The target is an acyl carrier protein from Sphingomonadaceae, a small protein of the kind that holds growing acyl chains during biosynthesis. The site is a mostly helical surface with an adjoining loop, and the binder is a nanobody.

Target sequence: MEQSRAAILETIQGIVESVLGVPGVAMTEDTTAQDVDGWDSLTHVQIIVAIEQHYNIRFSFSEVAQLENAGSLIDAVLRHTGG

Starting nanobody: QVQLVESGGGPVEAGGSLRLSCAASGRTDDIQLMAWFRQAPGKEREFLSVLLWSSGLTSIADSVKGRFTMSRDPAKITVYLQMNGLKPEDTAVYYCAALTTVRLPNLPSVSAWDDWGQGTQVTVSS

Modelled complex:
């Protein structure tokens, strides 16, 4: 078991920091896009595609529509990677 | 390689509407993102919108937000740009682009995109 929720959160955090060009974005599973400066509709597309590329997965319309926070994003990743 | 064909351009009066289409063919399974750009006479290509193919998630540039929307039809492998409230300054060649190889793209940059259509002219008269 190599993919824990904490490991996925760390990966998502690194992607968010890279896309937004800022270090030290402290994320928890409850973090929303509204909590993070620079996370807007364009950077949201960039973040989602970067996650898809990192894990070699493709999220469905309903999965993206149901995203509320980092926790739900972790859930979506686990659904595709088998958890 | 993806082939892209834009259509739906033409003359339109100010305040009018047009819907542009871009049909994709070829190696379409590799498409991750599609975008619309435009190029007005004497200007550089301007990013307008992007769509994530897998989910239909979109973003629209601030300059046209509220007037332009992007959508897709997965069955036809086609994206659309709905343009409302058109102004003479919207006169441009409109280009569709596709991105099949992505690593942390700078999406507004022309150089981020792998394949381009030939463009369709939109001319807005006052």
């Amino acid at each position: 078991m190599e993919q824990s929720r904490a490991a996925i959160l760390e990966t998502i955090q690194g992607i968010v920091e890279s896309v937004l060009g800022v270090p030290g974005v402290a994320m928890t599973e409850d973090t929303t896009a509204q909590d993070v400066d620079g996370w807007d509709s364009l950077t949201h597309v960039q973040i989602i595609v970067a996650i898809e590329q990192h894990y070699n997965i493709r999220f469905s319309f309903s999965e993206v529509a149901q995203l509320e926070n980092a926790g739900s994003l972790i859930d979506a990743v686990l659904r595709h990677t088998g958890g | 390689q993806v082939q892209l064909v834009e259509s739906g351009g033409g003359p339109v009066e100010a305040g009018g509407s047009l819907r542009l289409s871009c049909a994709a063919s070829g190696r379409t399974d590799d498409i991750q993102l599609m975008a619309w750009f435009r190029q007005a006479p004497g200007k550089e290509r301007e990013f307008l919108s992007v769509l994530l193919w897998s989910s239909g998630l979109t973003s629209i540039a601030d300059s046209v937000k509220g007037r332009f929307t992007m959508s897709r039809d997965p069955a036809k492998i086609t994206v659309y740009l709905q343009m409302n409230g058109l102004k003479p300054e919207d006169t441009a060649v409109y280009y569709c682009a596709a991105l099949t190889t992505v690593r942390l793209p700078n999406l507004p940059s022309v150089s981020a995109w792998d394949d381009w259509g030939q463009g369709t002219q939109v001319t807005v008269s006052s």

Residues are numbered sequentially along each chain, not by an antibody scheme. Every structure here is computed rather than measured, as is every judgment that an edit strengthens, weakens or preserves binding. Each step edits the best design so far and is compared with it.

## Step 1: S54N+S55L

Binding-wise, the S54N+S55L variant is predicted to be greatly impaired. In CDR2, S54 hydrogen-bonds to the target's E52 and F59 backbone and rests against its R58, whereas N54 only grazes R58. L55 extends serine's contact with target V64 to S60 and F61, but CDR1 loses its backbone hydrogen bond from I31 to target R58. The extra bulk may displace the loops. We keep the starting design.

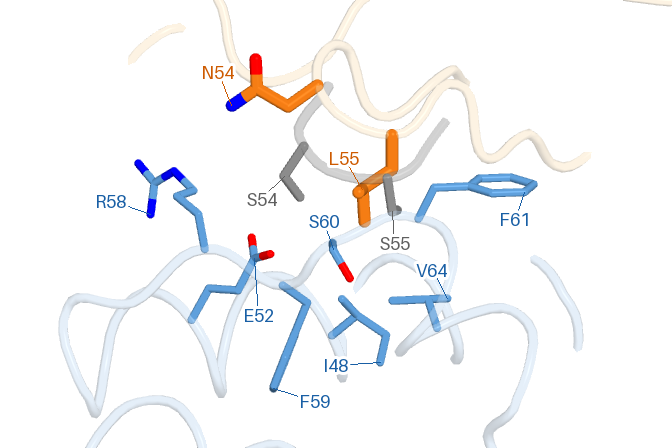
S54N+S55L near target E52, R58, F59 and V64, with old side chains gray, new ones orange and target residues blue. The close-ups each come from a single predicted structure, whose polar contacts are dashed; the text follows the consensus of the predictions, so the two can differ.

## Step 2: S54Y+L104I

With S54Y+L104I, the binder is expected to bind about as tightly as before. Y54 lies against target R58 but gives up serine's hydrogen bonds, and the binder's I31 loses its bond too. In CDR3, L104 packs against target A50, while I104 also reaches Q46 and V49. Gains and losses may cancel, and neither edit is kept.

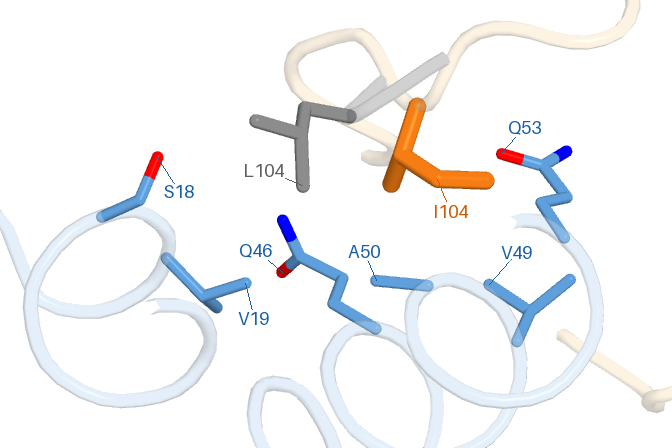
L104I near target Q46, V49 and A50.

## Step 3: V102S+L107Y

V102S+L107Y is worth a look, because it sharply impairs predicted binding. Within CDR3, V102 sits against target V49 and Q53, and L107 against target L42 and Q46. The variant cannot be placed reliably, so its contacts are unknown. Serine removes nonpolar surface and tyrosine adds a large ring, either of which could spoil the fit. Both are dropped.

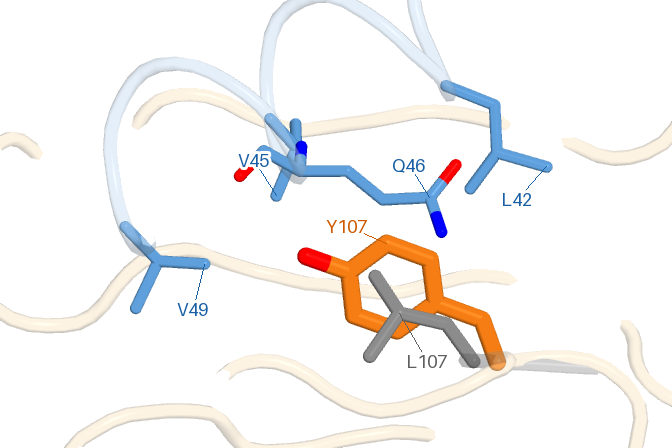
L107Y near target L42 and Q46, with the variant laid onto the earlier design's pose.

## Step 4: L57S+P105W

The L57S+P105W variant is predicted to be much weaker. L57 in CDR2 covers target H44, V45 and V64, while the backbone of P105 in CDR3 hydrogen-bonds to target Q46. No dependable binding mode emerges. Serine is probably a poor cover for that largely nonpolar patch, though tryptophan's bulk could also be responsible. The starting design stays.

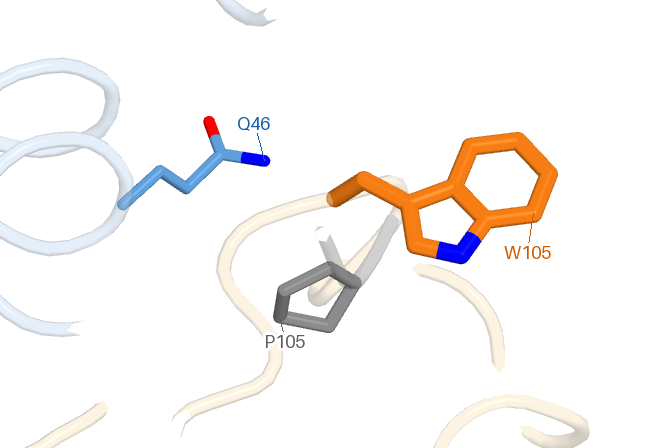
P105W near target Q46, with the variant laid onto the earlier design's pose.

## Step 5: S54L+L57F

With S54L+L57F, the binder is expected to bind far less tightly. L54 still meets target R58, but its side chain cannot hydrogen-bond. F57 retains target H44 and V45 while trading V64 for S41, and the binder's L52 slips off target V49 and E52. Larger hydrophobic side chains seem to shift CDR2 here without improving its fit, and neither is kept.

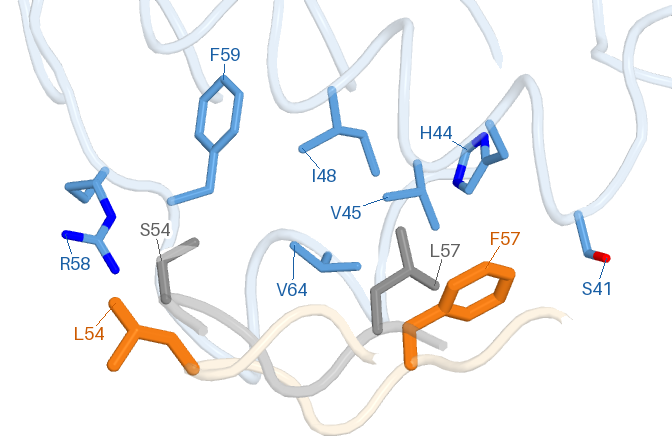
S54L+L57F near target H44, V45, R58 and V64.

## Step 6: L52K+S59I

L52K+S59I deserves attention, because predicted binding falls steeply. In CDR2, L52 rests on target I48, V49 and E52, and S59 hydrogen-bonds to target S41 and the backbone of L42. The variant's position on the target is uncertain. Lysine might pair with target E52, but it also brings charge to a hydrophobic surface, while isoleucine removes serine's hydroxyl. Both are set aside.

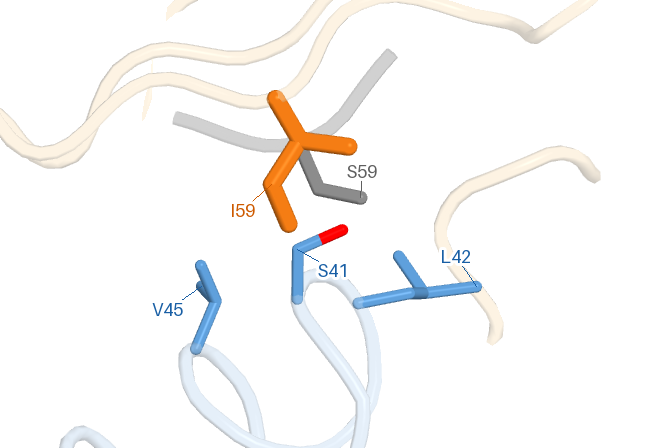
S59I near target S41, L42 and V45.

## Step 7: L57A+V102G

Binding-wise, L57A+V102G is modelled as severely impaired. Where leucine and valine packed against the target helices, A57 only brushes target V45 and G102 only brushes target Q53. The binder's S54 and S55 gain contact with target F61, but this apparently cannot replace the lost nonpolar packing. We stay with the starting design.

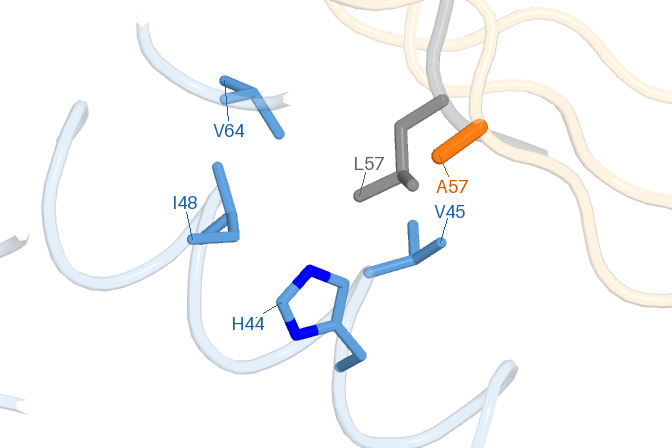
L57A near target H44, V45, I48 and V64.

## Step 8: D30T+Q32R+S54N

With D30T+Q32R+S54N, the binder is expected to bind more tightly. In CDR1, T30 grazes target R58 just as D30 did. R32 gives up glutamine's hydrogen bond to target Q53 and brings a positive charge near R58, which would normally repel it. N54 retains contact with R58 and the target's F59 backbone, but not the bond to E52.

These contacts do not explain the gain. S54N also appeared in step 1, so its companions evidently matter. All three edits are carried forward.

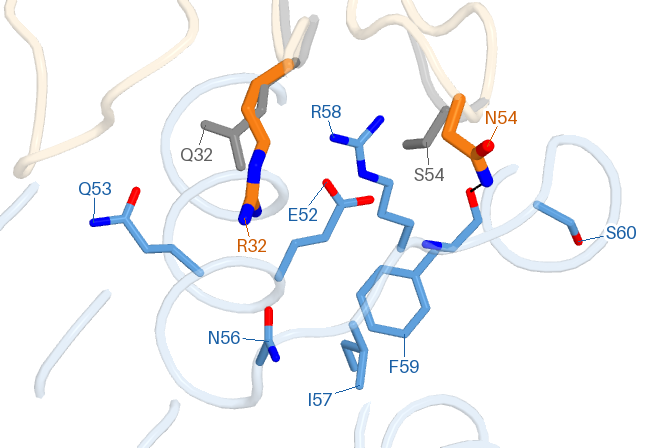
Q32R+S54N near target E52, Q53, R58 and F59.

## Step 9: S55T+T101S+N106P

S55T+T101S+N106P is instructive, because it greatly weakens predicted binding. T55 adds target F59 to serine's contact with V64. In CDR3, T101 and N106 have no lasting contact, and their replacements only skim target Q53 and Q46, respectively. Meanwhile, the binder's N54 loses its bond to the target's F59 backbone, and its L57 leaves target V45. A shift in CDR2 may be the cost, and the step 8 design stays.

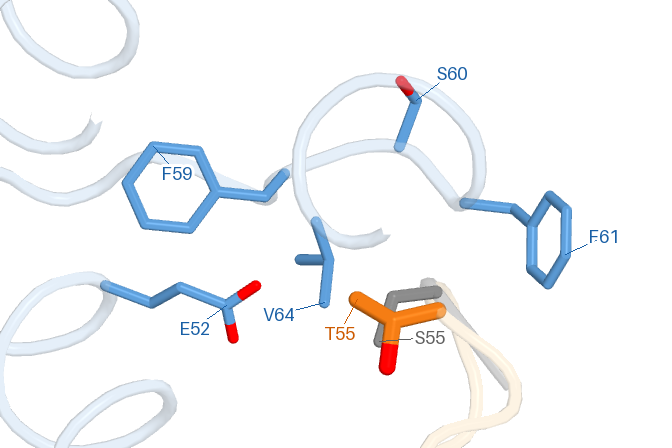
S55T near target F59 and V64.

## Step 10: R32K+L52F+N54Y

The R32K+L52F+N54Y variant is predicted to bind far more weakly. It has no trustworthy placement to inspect. K32 preserves the positive charge that sat near target R58, F52 enlarges the side chain facing target I48, V49 and E52, and Y54 replaces the asparagine bonded to the target's F59 backbone. Tyrosine was tolerated in step 2, so crowding by phenylalanine, alone or beside it, is plausible. None is kept.

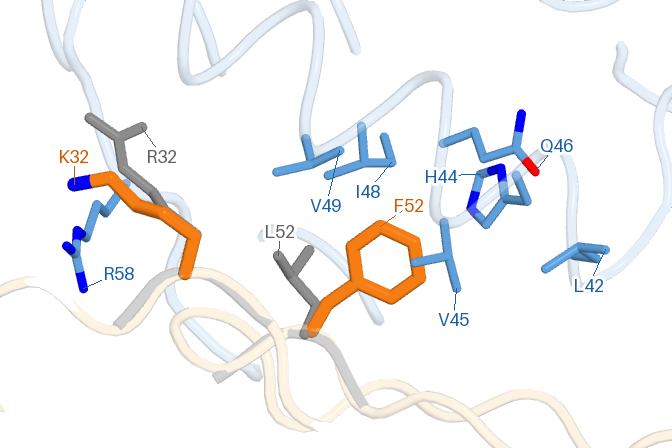
R32K+L52F near target I48, V49 and R58, with the variant laid onto the earlier design's pose.

## Step 11: S59V+V102L

With S59V+V102L, the binder is expected to bind much less tightly. V59 still sits against target S41 and L42, but without serine's hydrogen bonds. L102 keeps its packing on target Q53 while losing valine's backbone bond to it and its contact with V49. Both positions may depend on a close fit that added hydrophobic bulk cannot supply. The best design so far is unchanged.

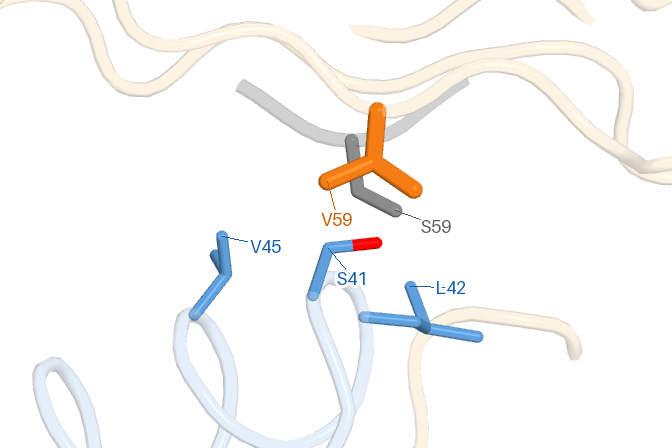
S59V near target S41, L42 and V45.

## Step 12: S55M+V102S+L104Y

S55M+V102S+L104Y merits a look, because predicted binding drops sharply. In the best design so far, S55 meets target V64, V102 meets target V49 and Q53, and L104 lies only lightly against the target. The variant yields no convincing arrangement. V102S recurs from step 3, which casts suspicion on it, but the bulkier M55 and Y104 could contribute. All are dropped.

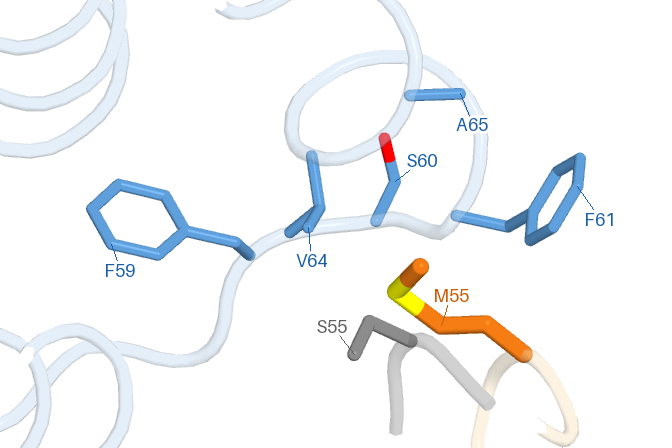
S55M near target F59, F61 and V64.

## Step 13: L52G+S55T

Binding-wise, the L52G+S55T variant is predicted to be improved. Glycine abandons leucine's packing against target I48, V49 and E52, while T55 adds target F59 to its V64 contact. Elsewhere in the binder, R32 reaches target V49, L33 reaches target V45, and N54 hydrogen-bonds to target E52, although L57 leaves V45.

T55 had the same partners in step 9, with the opposite outcome. Removing the leucine may give the surrounding loops room to settle, though glycine is never tested alone. Both edits are carried forward.

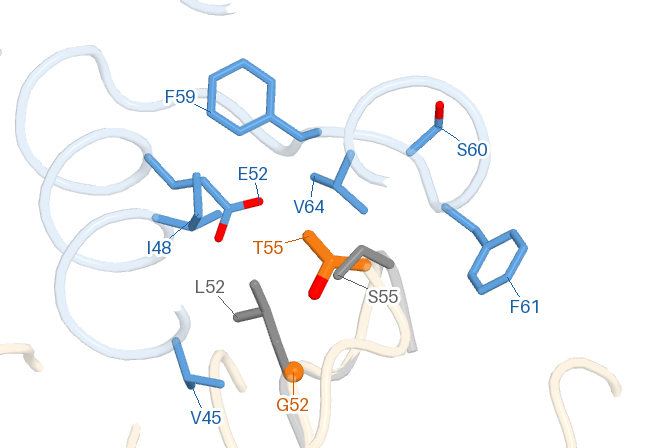
L52G+S55T near target I48, E52, F59 and V64.

## Step 14: P105V+N106P

With P105V+N106P, the binder is expected to bind more tightly. At this stage P105 only grazes target Q46, whereas V105 forms a backbone hydrogen bond to it. P106 lightly touches Q46, where asparagine had no lasting contact. Proline restricts the backbone and lacks an amide hydrogen, so moving it along CDR3 may present the loop more favorably. The pair joins the best design so far.

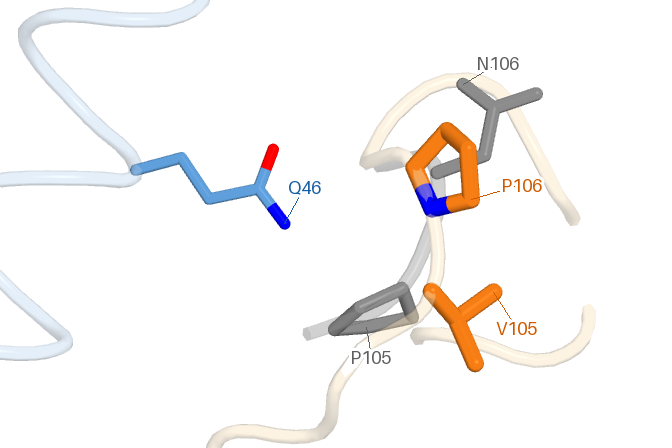
P105V+N106P near target Q46.

## Step 15: R32N+L57F+L107N

R32N+L57F+L107N is worth examining, because it badly impairs predicted binding. By now, R32 packs against target V49 and Q53, L57 against target H44, I48 and V64, and L107 against target L42 and Q46. The variant cannot be positioned with confidence. The asparagines offer less nonpolar surface, and phenylalanine may fit poorly, as suspected in step 5. None is retained.

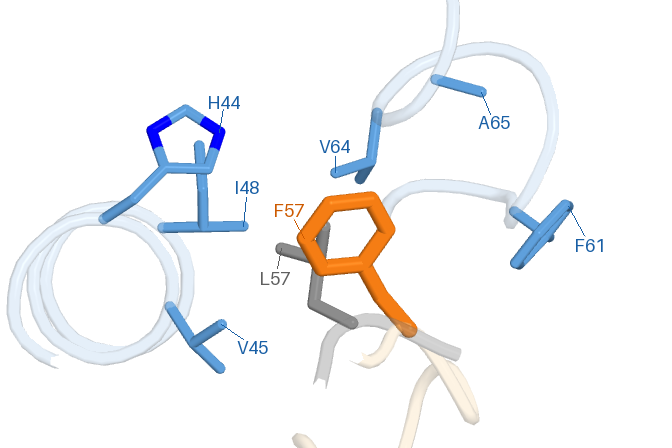
L57F near target H44, I48 and V64.

## Step 16: T58Y+L107N

The T58Y+L107N variant is predicted to be weaker. In CDR2, T58 skims target S41 and V45, and Y58 skims only V45. N107 loses leucine's hold on target L42 and Q46. The binder's R32 gains a hydrogen bond to target Q53, but its D29 and I31 lose their backbone bonds to target R58. The lost leucine packing is a likely contributor, and neither edit is kept.

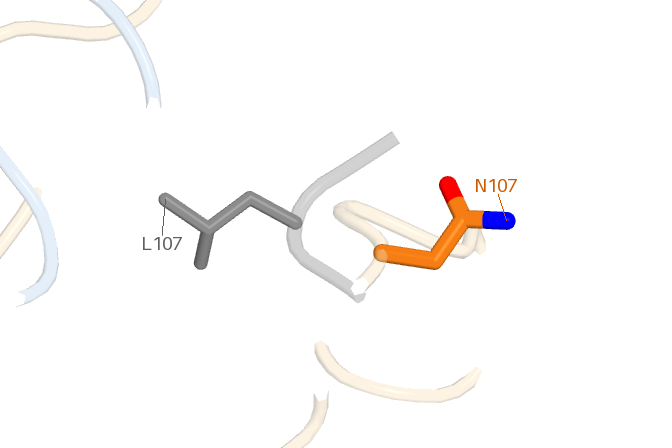
L107N with the old binder laid onto the new pose, and no target residue close enough to be drawn.

## Step 17: L57M+V105Y

With L57M+V105Y, the binder is expected to bind less tightly. M57 keeps target I48 and V64 but exchanges H44 for V45, and Y105 preserves the backbone bond to target Q46. The binder's N54, though unedited, loses its hydrogen bonds to target E52, R58 and F59. Either edit could have nudged CDR2 out of place, and both are dropped.

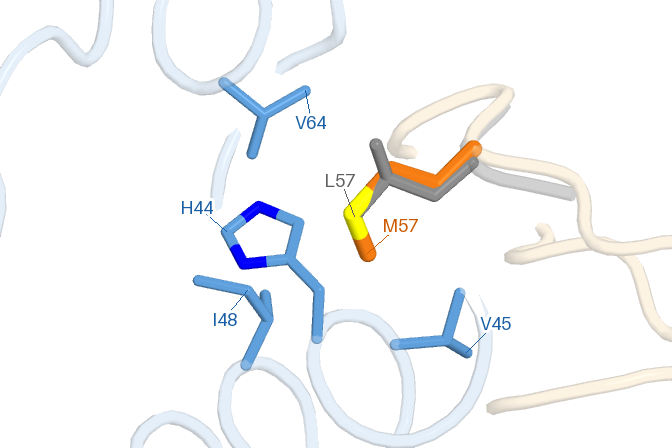
L57M near target H44, V45, I48 and V64.

## What this target wants

The best design overall comes from step 14 and carries D30T+Q32R+L52G+S54N+S55T+P105V+N106P. It is predicted to bind far better than the starting nanobody, with a confidently modelled interface.

Final sequence: QVQLVESGGGPVEAGGSLRLSCAASGRTDTIRLMAWFRQAPGKEREFLSVLGWNTGLTSIADSVKGRFTMSRDPAKITVYLQMNGLKPEDTAVYYCAALTTVRLVPLPSVSAWDDWGQGTQVTVSS

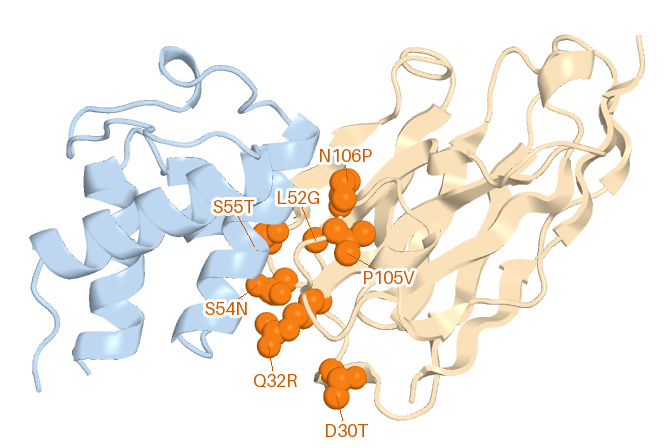
The whole final complex, with the target pale blue, the binder pale orange and side chains that differ from the start as orange spheres.

The predictions favor medium-sized aliphatic side chains against the target helices: L57 on target H44, I48 and V64, V102 on target V49, A50 and Q53, and L107 on target L42 and Q46. The binder's L33, F47, V50 and P108, never edited, add packing across target L42, V45 and V49.

Around this patch, they favor compact polar residues and backbone hydrogen bonds. The binder's S59 bonds to target S41 and L42, and its N54 to target E52, R58, F59 and F61. The backbones of its D29 and I31 hold target R58. Glycine at binder position 52 beside threonine at 55 is favored, as is valine at 105 followed by proline, which keeps a backbone bond to target Q46.

The predictions argue against replacing the binder's L57, V102 or L107, putting hydrophobic residues at its position 59, or placing larger side chains at 52 or 55. Because every edit was tested alongside others, these preferences apply to combinations: S54N, S55T and N106P each appear in both stronger and weaker predicted binders.